Scientist: The target is a DUF4258 domain-containing protein from Bdellovibrionota, possibly just one domain of it. The binder is a 73-residue minibinder.

Target sequence: MRREYQIKELRINGKVINKVIIDEHVDKHVDHIDDSLVLKIVTLLDGRDFTPIRNQDGFNYFATNINYECKCYKLVWLLENDYFYIGVITLFRDRRLE

Starting binder: NLDRLESILDRWEKKTAPHMKFAFEVYKEAFLDLYREGRGSPEGREEIREMWREMVDFFREYIGDDPDLGLLN

Here is the predicted structure of the unmutated complex.
Amino acid sequence: MRREYQIKELRINGKVINKVIIDEHVDKHVDHIDDSLVLKIVTLLDGRDFTPIRNQDGFNYFATNINYECKCYKLVWLLENDYFYIGVITLFRDRRLE
Amino acid sequence: NLDRLESILDRWEKKTAPHMKFAFEVYKEAFLDLYREGRGSPEGREEIREMWREMVDFFREYIGDDPDLGLLN
């Protein structure tokens, strides 16, 4: 099931974002990846500009390395044109960068 | 070996739903980079196995029952 969270406003690519939608595929059973961590990592995007890796069907897709608590994560996320949410497709630990 | 892994992952990517293909591509790139850099040490090989399990579990609904699921276990 998709999960929706209202958040404090973020500014990403000049766009005001006030909602996070977490895709149902985000694996909550991985011992160290949960919605709380996802939301924390999303707030670290605030005030930044990102180049989409793919633009398809009204969506801009991104993959961003984020360091948090001495671990490197890859956040895979999207912005939908004309909407004010960030969609999180997945979050995983990227051990290449540690 | 690397050629076999790439072939398996390419097959699984084709089975992945359109909205999830981007995520699969990101996982695949990260996994193959880890494999190339880490396979020469016991610590690196353990990290490779962990990432393989995580990736397989995440995409399981698309991969289905595949004989290669446990390739790196």

Where do they meet?

Colleague: On target strands bearing Ile53, Arg54, Tyr61, Phe62, Ala63, Lys74, Val76, Ile89, Thr90 and Phe92, flanked by helical His25 and a loop with Arg95 and Arg96. The binder mainly uses its second and third helices. Every structure and outcome here is computed, with nothing measured. Each step is compared with the template, the best design so far.

Scientist: What happens with His19Gln, Phe22Trp and Glu47Asp?

Colleague: The design ranks far lower, and no reliable pose emerges. In the template, binder Phe22 nestles among target Ile53, Arg54, Tyr61, Phe62, Ala63 and Val76, while His19 grazes target His25 and Glu47 rests on target Arg95. Tryptophan may be too bulky for that pocket, but the mutations aren't separated.

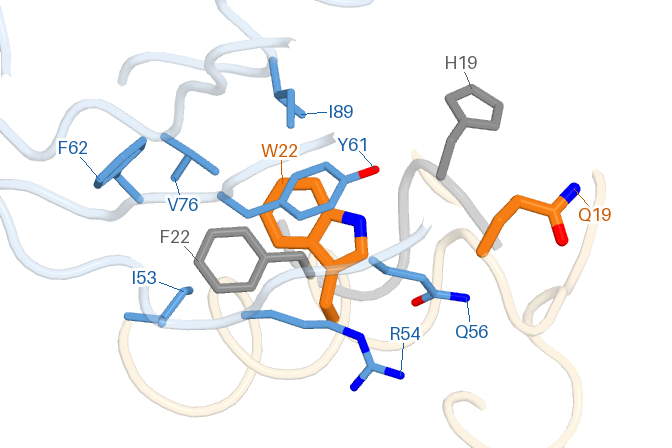
Phe22Trp and His19Gln with target Ile53, Arg54, Tyr61 and Ile89; close-ups show old side chains gray, new ones orange and target residues blue. These views use one predicted model apiece and draw its polar contacts as dashes; the description keeps to bonds found in a majority of the models.

Scientist: And Glu25Arg, Ala30Ser and Asp57Tyr?

Colleague: That ranks lower. On the second helix, Glu25's salt bridge to target Arg54 gives way to two positive charges side by side, a plausible cost. Ser30 still touches target Phe92, and Tyr57 newly reaches target His29.

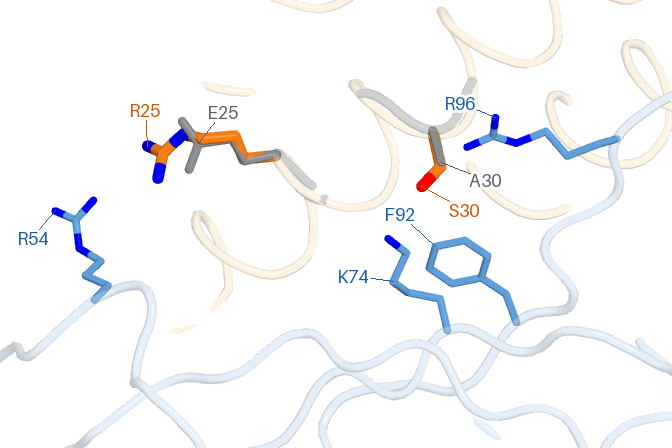
Ala30Ser and Glu25Arg with target Arg54, Lys74, Phe92 and Arg96.

Scientist: Next come Ala30Glu, Phe58Tyr and Tyr62Ala.

Colleague: They also rank lower. Glu30 bridges to target Lys74 and Arg96 but approaches the negative Asp94. On the third helix, Tyr58 adds hydrogen bonds to target Thr90 and the Ile89 backbone, while Ala62 loses tyrosine's packing and hydrogen bond with target His25. The losses apparently outweigh the new polar contacts.

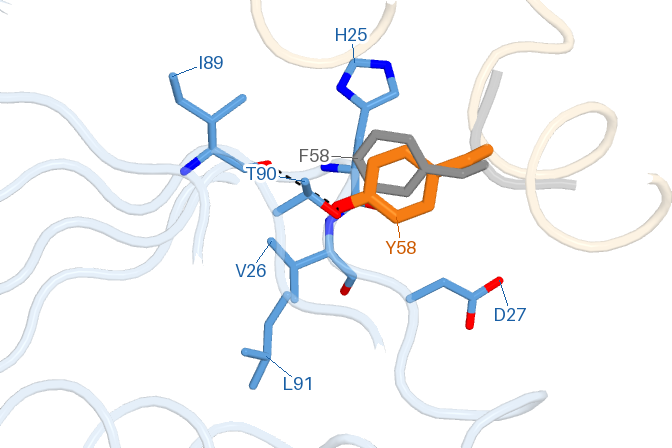
Phe58Tyr with target His25, Val26, Ile89 and Thr90.

Scientist: What about Glu25Leu, Tyr27Phe and Glu61Asp?

Colleague: The variant ranks far lower, without a dependable pose. Leucine cannot keep the salt bridge to target Arg54, phenylalanine lacks the hydroxyl that bonds to target Thr90, and the shorter aspartate may not reach target His25. Any of these could matter.

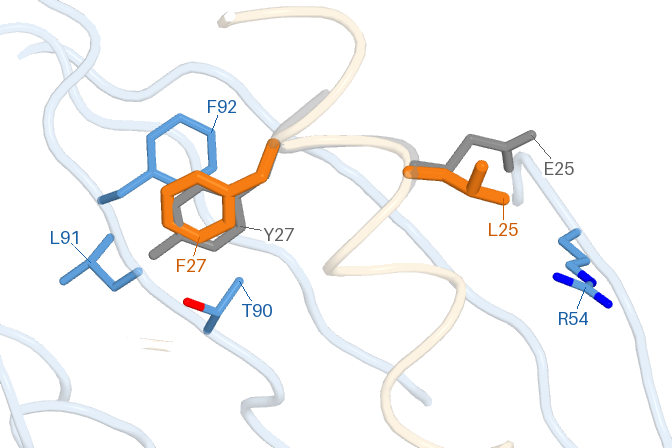
Tyr27Phe and Glu25Leu with target Arg54, Thr90 and Phe92.

Scientist: Suppose we take Asp33Glu, Glu54Ala and Glu61Ile.

Colleague: Far lower in rank. Glu33 still touches target Arg96 but loses the salt bridge. Ala54 trades a bridge to target Arg95 for packing on Val30, and Ile61 touches target His25 without glutamate's hydrogen bond. Nonpolar contact seems a poor replacement along this charged rim.

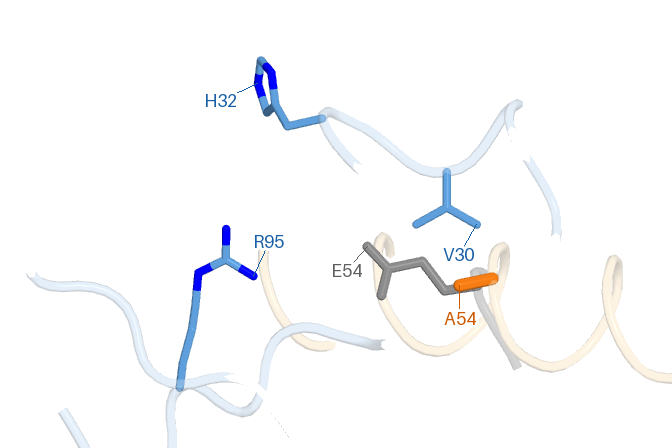
Glu54Ala with target Val30, His32 and Arg95.

Scientist: How does Phe22Asn do alone?

Colleague: It ranks far lower, with no trustworthy pose. A small polar amide replaces the ring lying against target Ile53, Tyr61 and Val76. This isolated change suggests that filling that largely hydrophobic pocket anchors the binder.

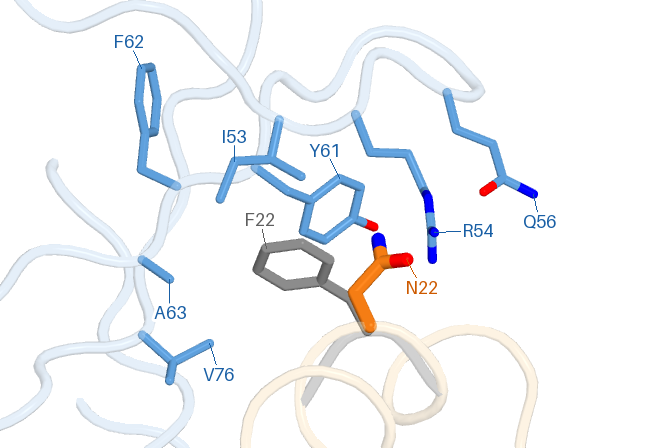
Phe22Asn, overlaid on the template's pose, with target Ile53, Arg54, Tyr61, Phe62 and Val76.

Scientist: And Ala30Thr alone?

Colleague: This ranks far higher and becomes the template. Threonine keeps alanine's contact with target Phe92 and extends to Arg96. Elsewhere, binder Asp33 stops packing on that arginine, and Glu61 settles against target His25. A slightly larger, uncharged side chain probably fills the space better.

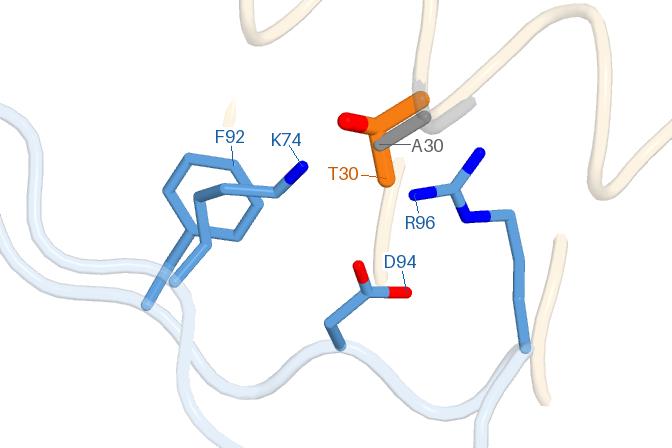
Ala30Thr with target Lys74, Phe92, Asp94 and Arg96.

Scientist: What does Leu69Ile do?

Colleague: It ranks about level, so the template stays. Neither side chain at this loop position makes lasting contact with the target. Binder Phe58 and Glu61 lose packing on target His29 and His25 respectively, at no evident cost.

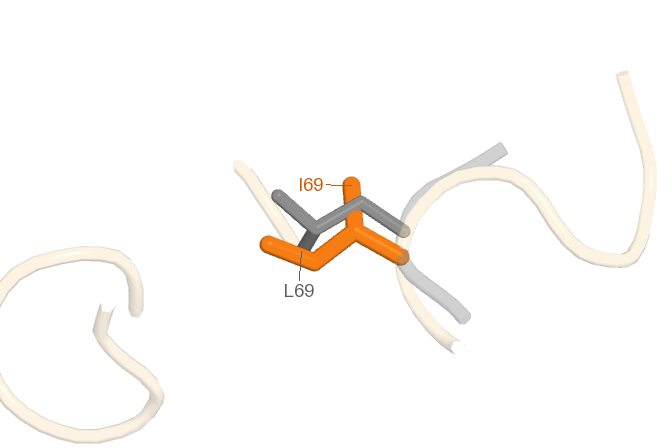
Leu69Ile, with no target residue near enough to draw.

Scientist: Now Thr30Glu, Phe58Thr and Glu61Lys?

Colleague: Together they rank far lower. Glu30 again pairs with target Lys74 and Arg96, close to Asp94. Thr58 hydrogen-bonds to target Lys28 but abandons the ring's packing on His25, His29 and Thr90. Lys61 switches salt-bridge partners from target Lys28 to Glu24. Losing threonine's fit or the aromatic packing could explain it.

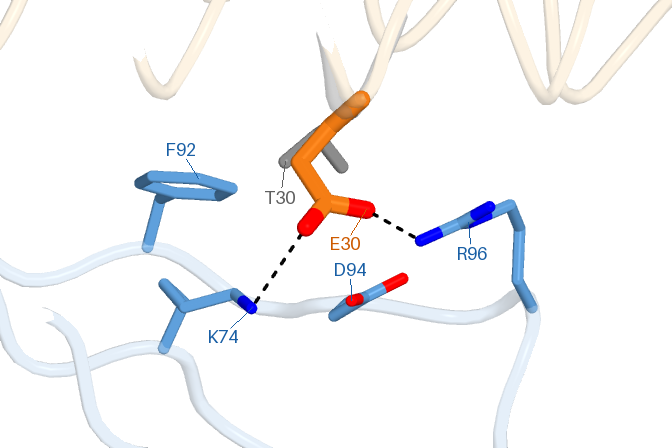
Thr30Glu with target Lys74, Phe92, Asp94 and Arg96.

Scientist: And Thr30Arg by itself?

Colleague: It ranks lower. Arginine forms a salt bridge with target Asp94 but leaves Phe92 and Arg96, and binder Asp33 loses its bridge to Arg96. Compact packing appears more valuable here than a new charge pair.

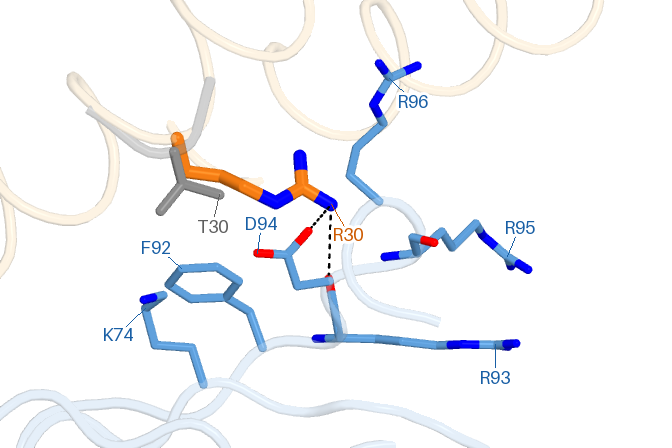
Thr30Arg with target Lys74, Phe92, Asp94 and Arg96.

Scientist: What of Thr30Glu, Glu54Leu and Glu61Trp?

Colleague: That set ranks far lower. Glu30 has the same mixed charges around it, and Leu54 adds target His29 to its Val30 contact. Trp61 finds no stable partner, giving up glutamate's links to target His25 and Lys28. Binder Met20 also leaves His25, and Asp33 loses its bridge, so the cause could be shared.

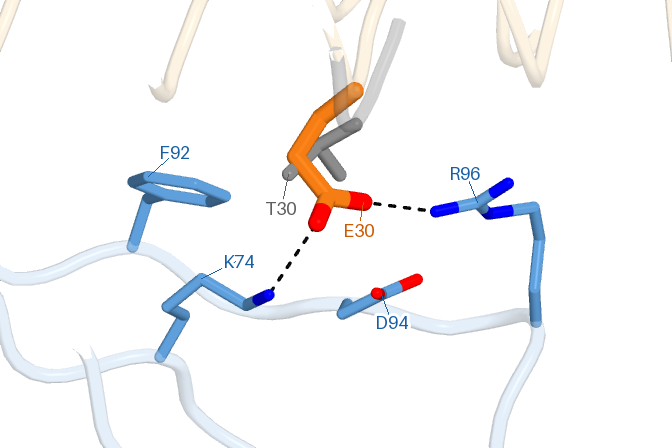
Thr30Glu beside target Lys74, Phe92, Asp94 and Arg96.

Scientist: Then His19Phe, Met51Gln and Tyr62Trp?

Colleague: They rank higher, and all enter the template. Loop residue Phe19 and third-helix Trp62 both pack on target His25, which their predecessors scarcely reach in the preceding template. Gln51 exchanges methionine's contact with target Phe92 for hydrogen bonds to the Arg93 and Arg95 backbone. Aromatic packing and an amide matched to exposed backbone may both help, even though binder Tyr27 lets go of target Thr90.

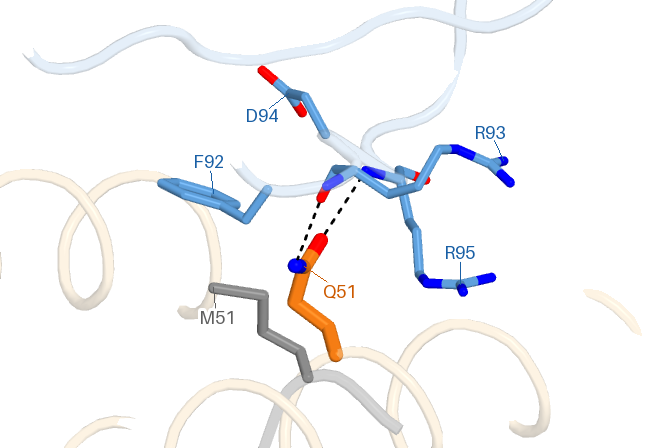
Met51Gln with target Phe92, Arg93, Asp94 and Arg95.

Scientist: How about Glu47Leu, on the third helix?

Colleague: The rank is essentially unchanged, and it isn't kept. Leucine packs on target Arg95 and Glu98 without glutamate's salt bridge to Arg95. Binder Glu50 takes over that bridge, which may compensate.

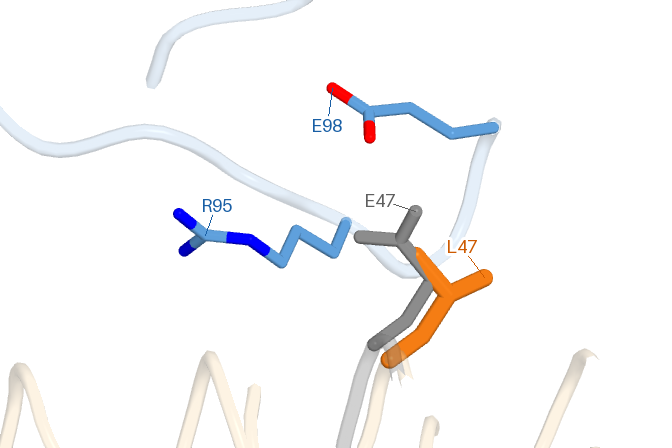
Glu47Leu with target Arg95 and Glu98.

Scientist: And Glu47Lys?

Colleague: Level again, leaving the template as it is. Lysine lies along target Arg95 and hydrogen-bonds to the Glu98 backbone, while binder Glu50 again supplies the bridge. Even reversed charge seems tolerable here.

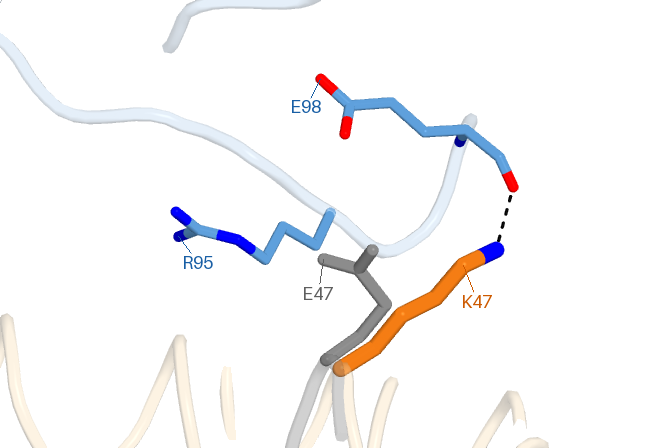
Glu47Lys with target Arg95 and Glu98.

Scientist: What if Glu47Lys comes with Ala17Pro and Gly70His?

Colleague: The combination ranks higher and is the new template. Lys47 makes the same contacts, and binder Tyr27 regains target Thr90. Since lysine alone is neutral, the loop mutations probably contribute. Neither has a steady target partner, so their contacts don't explain the gain.

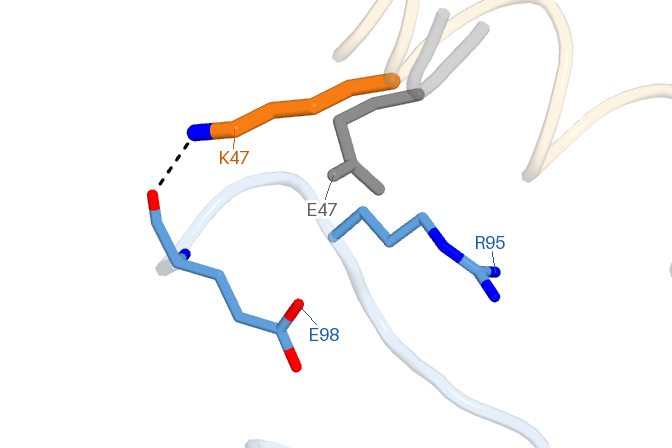
Glu47Lys beside target Arg95 and Glu98.

Scientist: Next, Met20Lys, Glu25Tyr and Glu50Asp?

Colleague: These rank far lower. Loop residue Lys20 gains polar links to target Asp23 and His25 but loses methionine's packing on Ile89. Tyr25 and Asp50 still touch target Arg54 and Arg95 respectively, but neither forms a salt bridge. Leaving those arginines less well paired is one likely cost.

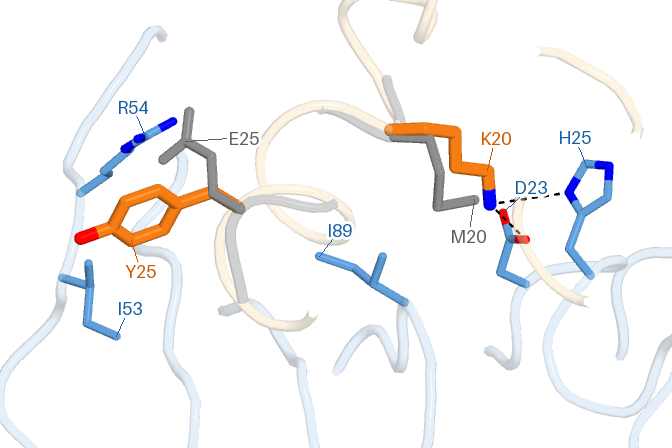
Met20Lys and Glu25Tyr with target Asp23, His25, Arg54 and Ile89.

Scientist: And Thr30Glu with Phe58Val and Glu61Ala?

Colleague: The result ranks far lower. Glu30 bridges to target Lys74 and Arg96 but leaves Phe92. Val58 only brushes the surface phenylalanine covers, and Ala61 drops the bridge to target Lys28. Binder Met20 and Tyr27 lose contacts too, suggesting a broadly looser fit.

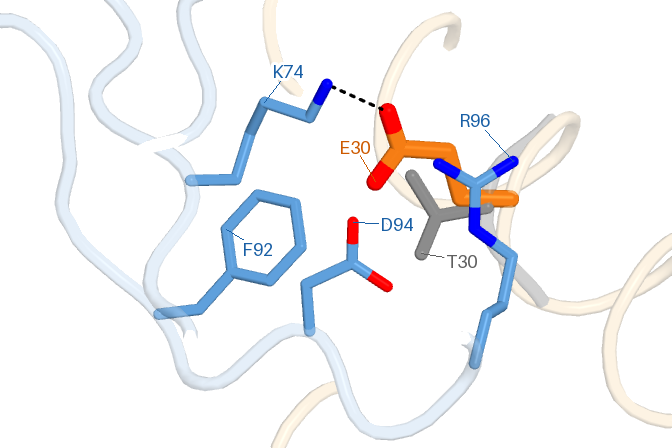
Thr30Glu among target Lys74, Phe92, Asp94 and Arg96.

Scientist: What about Glu25Gln, Gln51Ala and Phe58Trp?

Colleague: They rank far lower. Gln25 reduces the salt bridge with target Arg54 to a hydrogen bond, and Ala51 forfeits the bonds to the target's backbone. Trp58 adds contact with target Val26 and a hydrogen bond to Thr90, but binder Tyr27 loses Thr90, perhaps displaced by the larger ring.

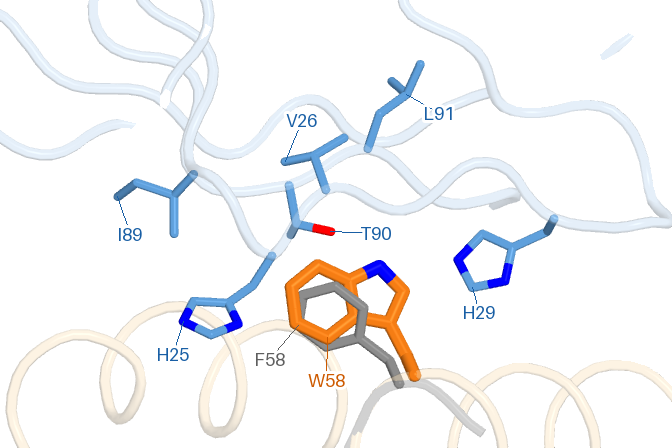
Phe58Trp with target His25, Val26, His29 and Thr90.

Scientist: Which design comes out best overall?

Colleague: The template carrying Ala17Pro, His19Phe, Ala30Thr, Glu47Lys, Met51Gln, Tyr62Trp and Gly70His. It ranks far higher than the start, with a confidently predicted interface.

Final binder: NLDRLESILDRWEKKTPPFMKFAFEVYKETFLDLYREGRGSPEGREKIREQWREMVDFFREWIGDDPDLHLLN

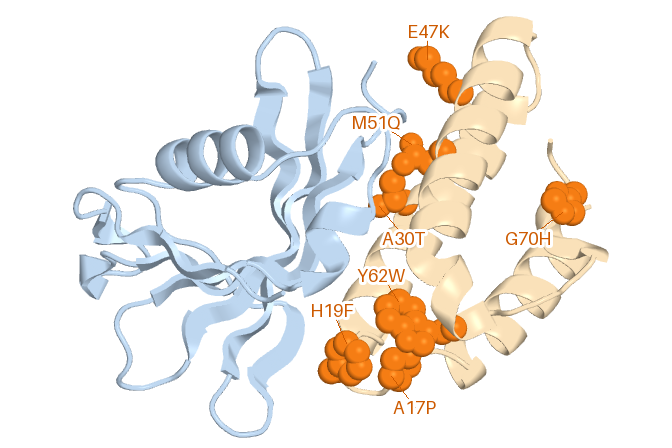
The final complex, with the target pale blue, the binder pale orange and side chains that differ from the start as orange spheres.

Scientist: So what does this target want from a binder?

Colleague: The predictions favor a hydrophobic center with a well-paired polar rim. Single mutations give the clearest evidence: phenylalanine at binder position 22 for the pocket around target Tyr61, and compact, uncharged threonine at 30 against target Phe92. Position 47 accepts glutamate, leucine or lysine. Binder Val26, never varied, and Tyr27 also cover the strands.

Grouped mutations more tentatively favor Phe19, Met20, Phe58 and Trp62 around target His25, and Gln51 against the loop backbone. The binder's acids meet the target's bases: Glu25 with Arg54, Asp33 with Arg96, Glu50 and Glu54 with Arg95, and Glu61 with Lys28.

The predictions argue against a small polar residue at 22, long charged ones at 30, shrinking 58, and removing those acids. A new salt bridge is no guarantee of a higher rank, especially when it costs existing packing.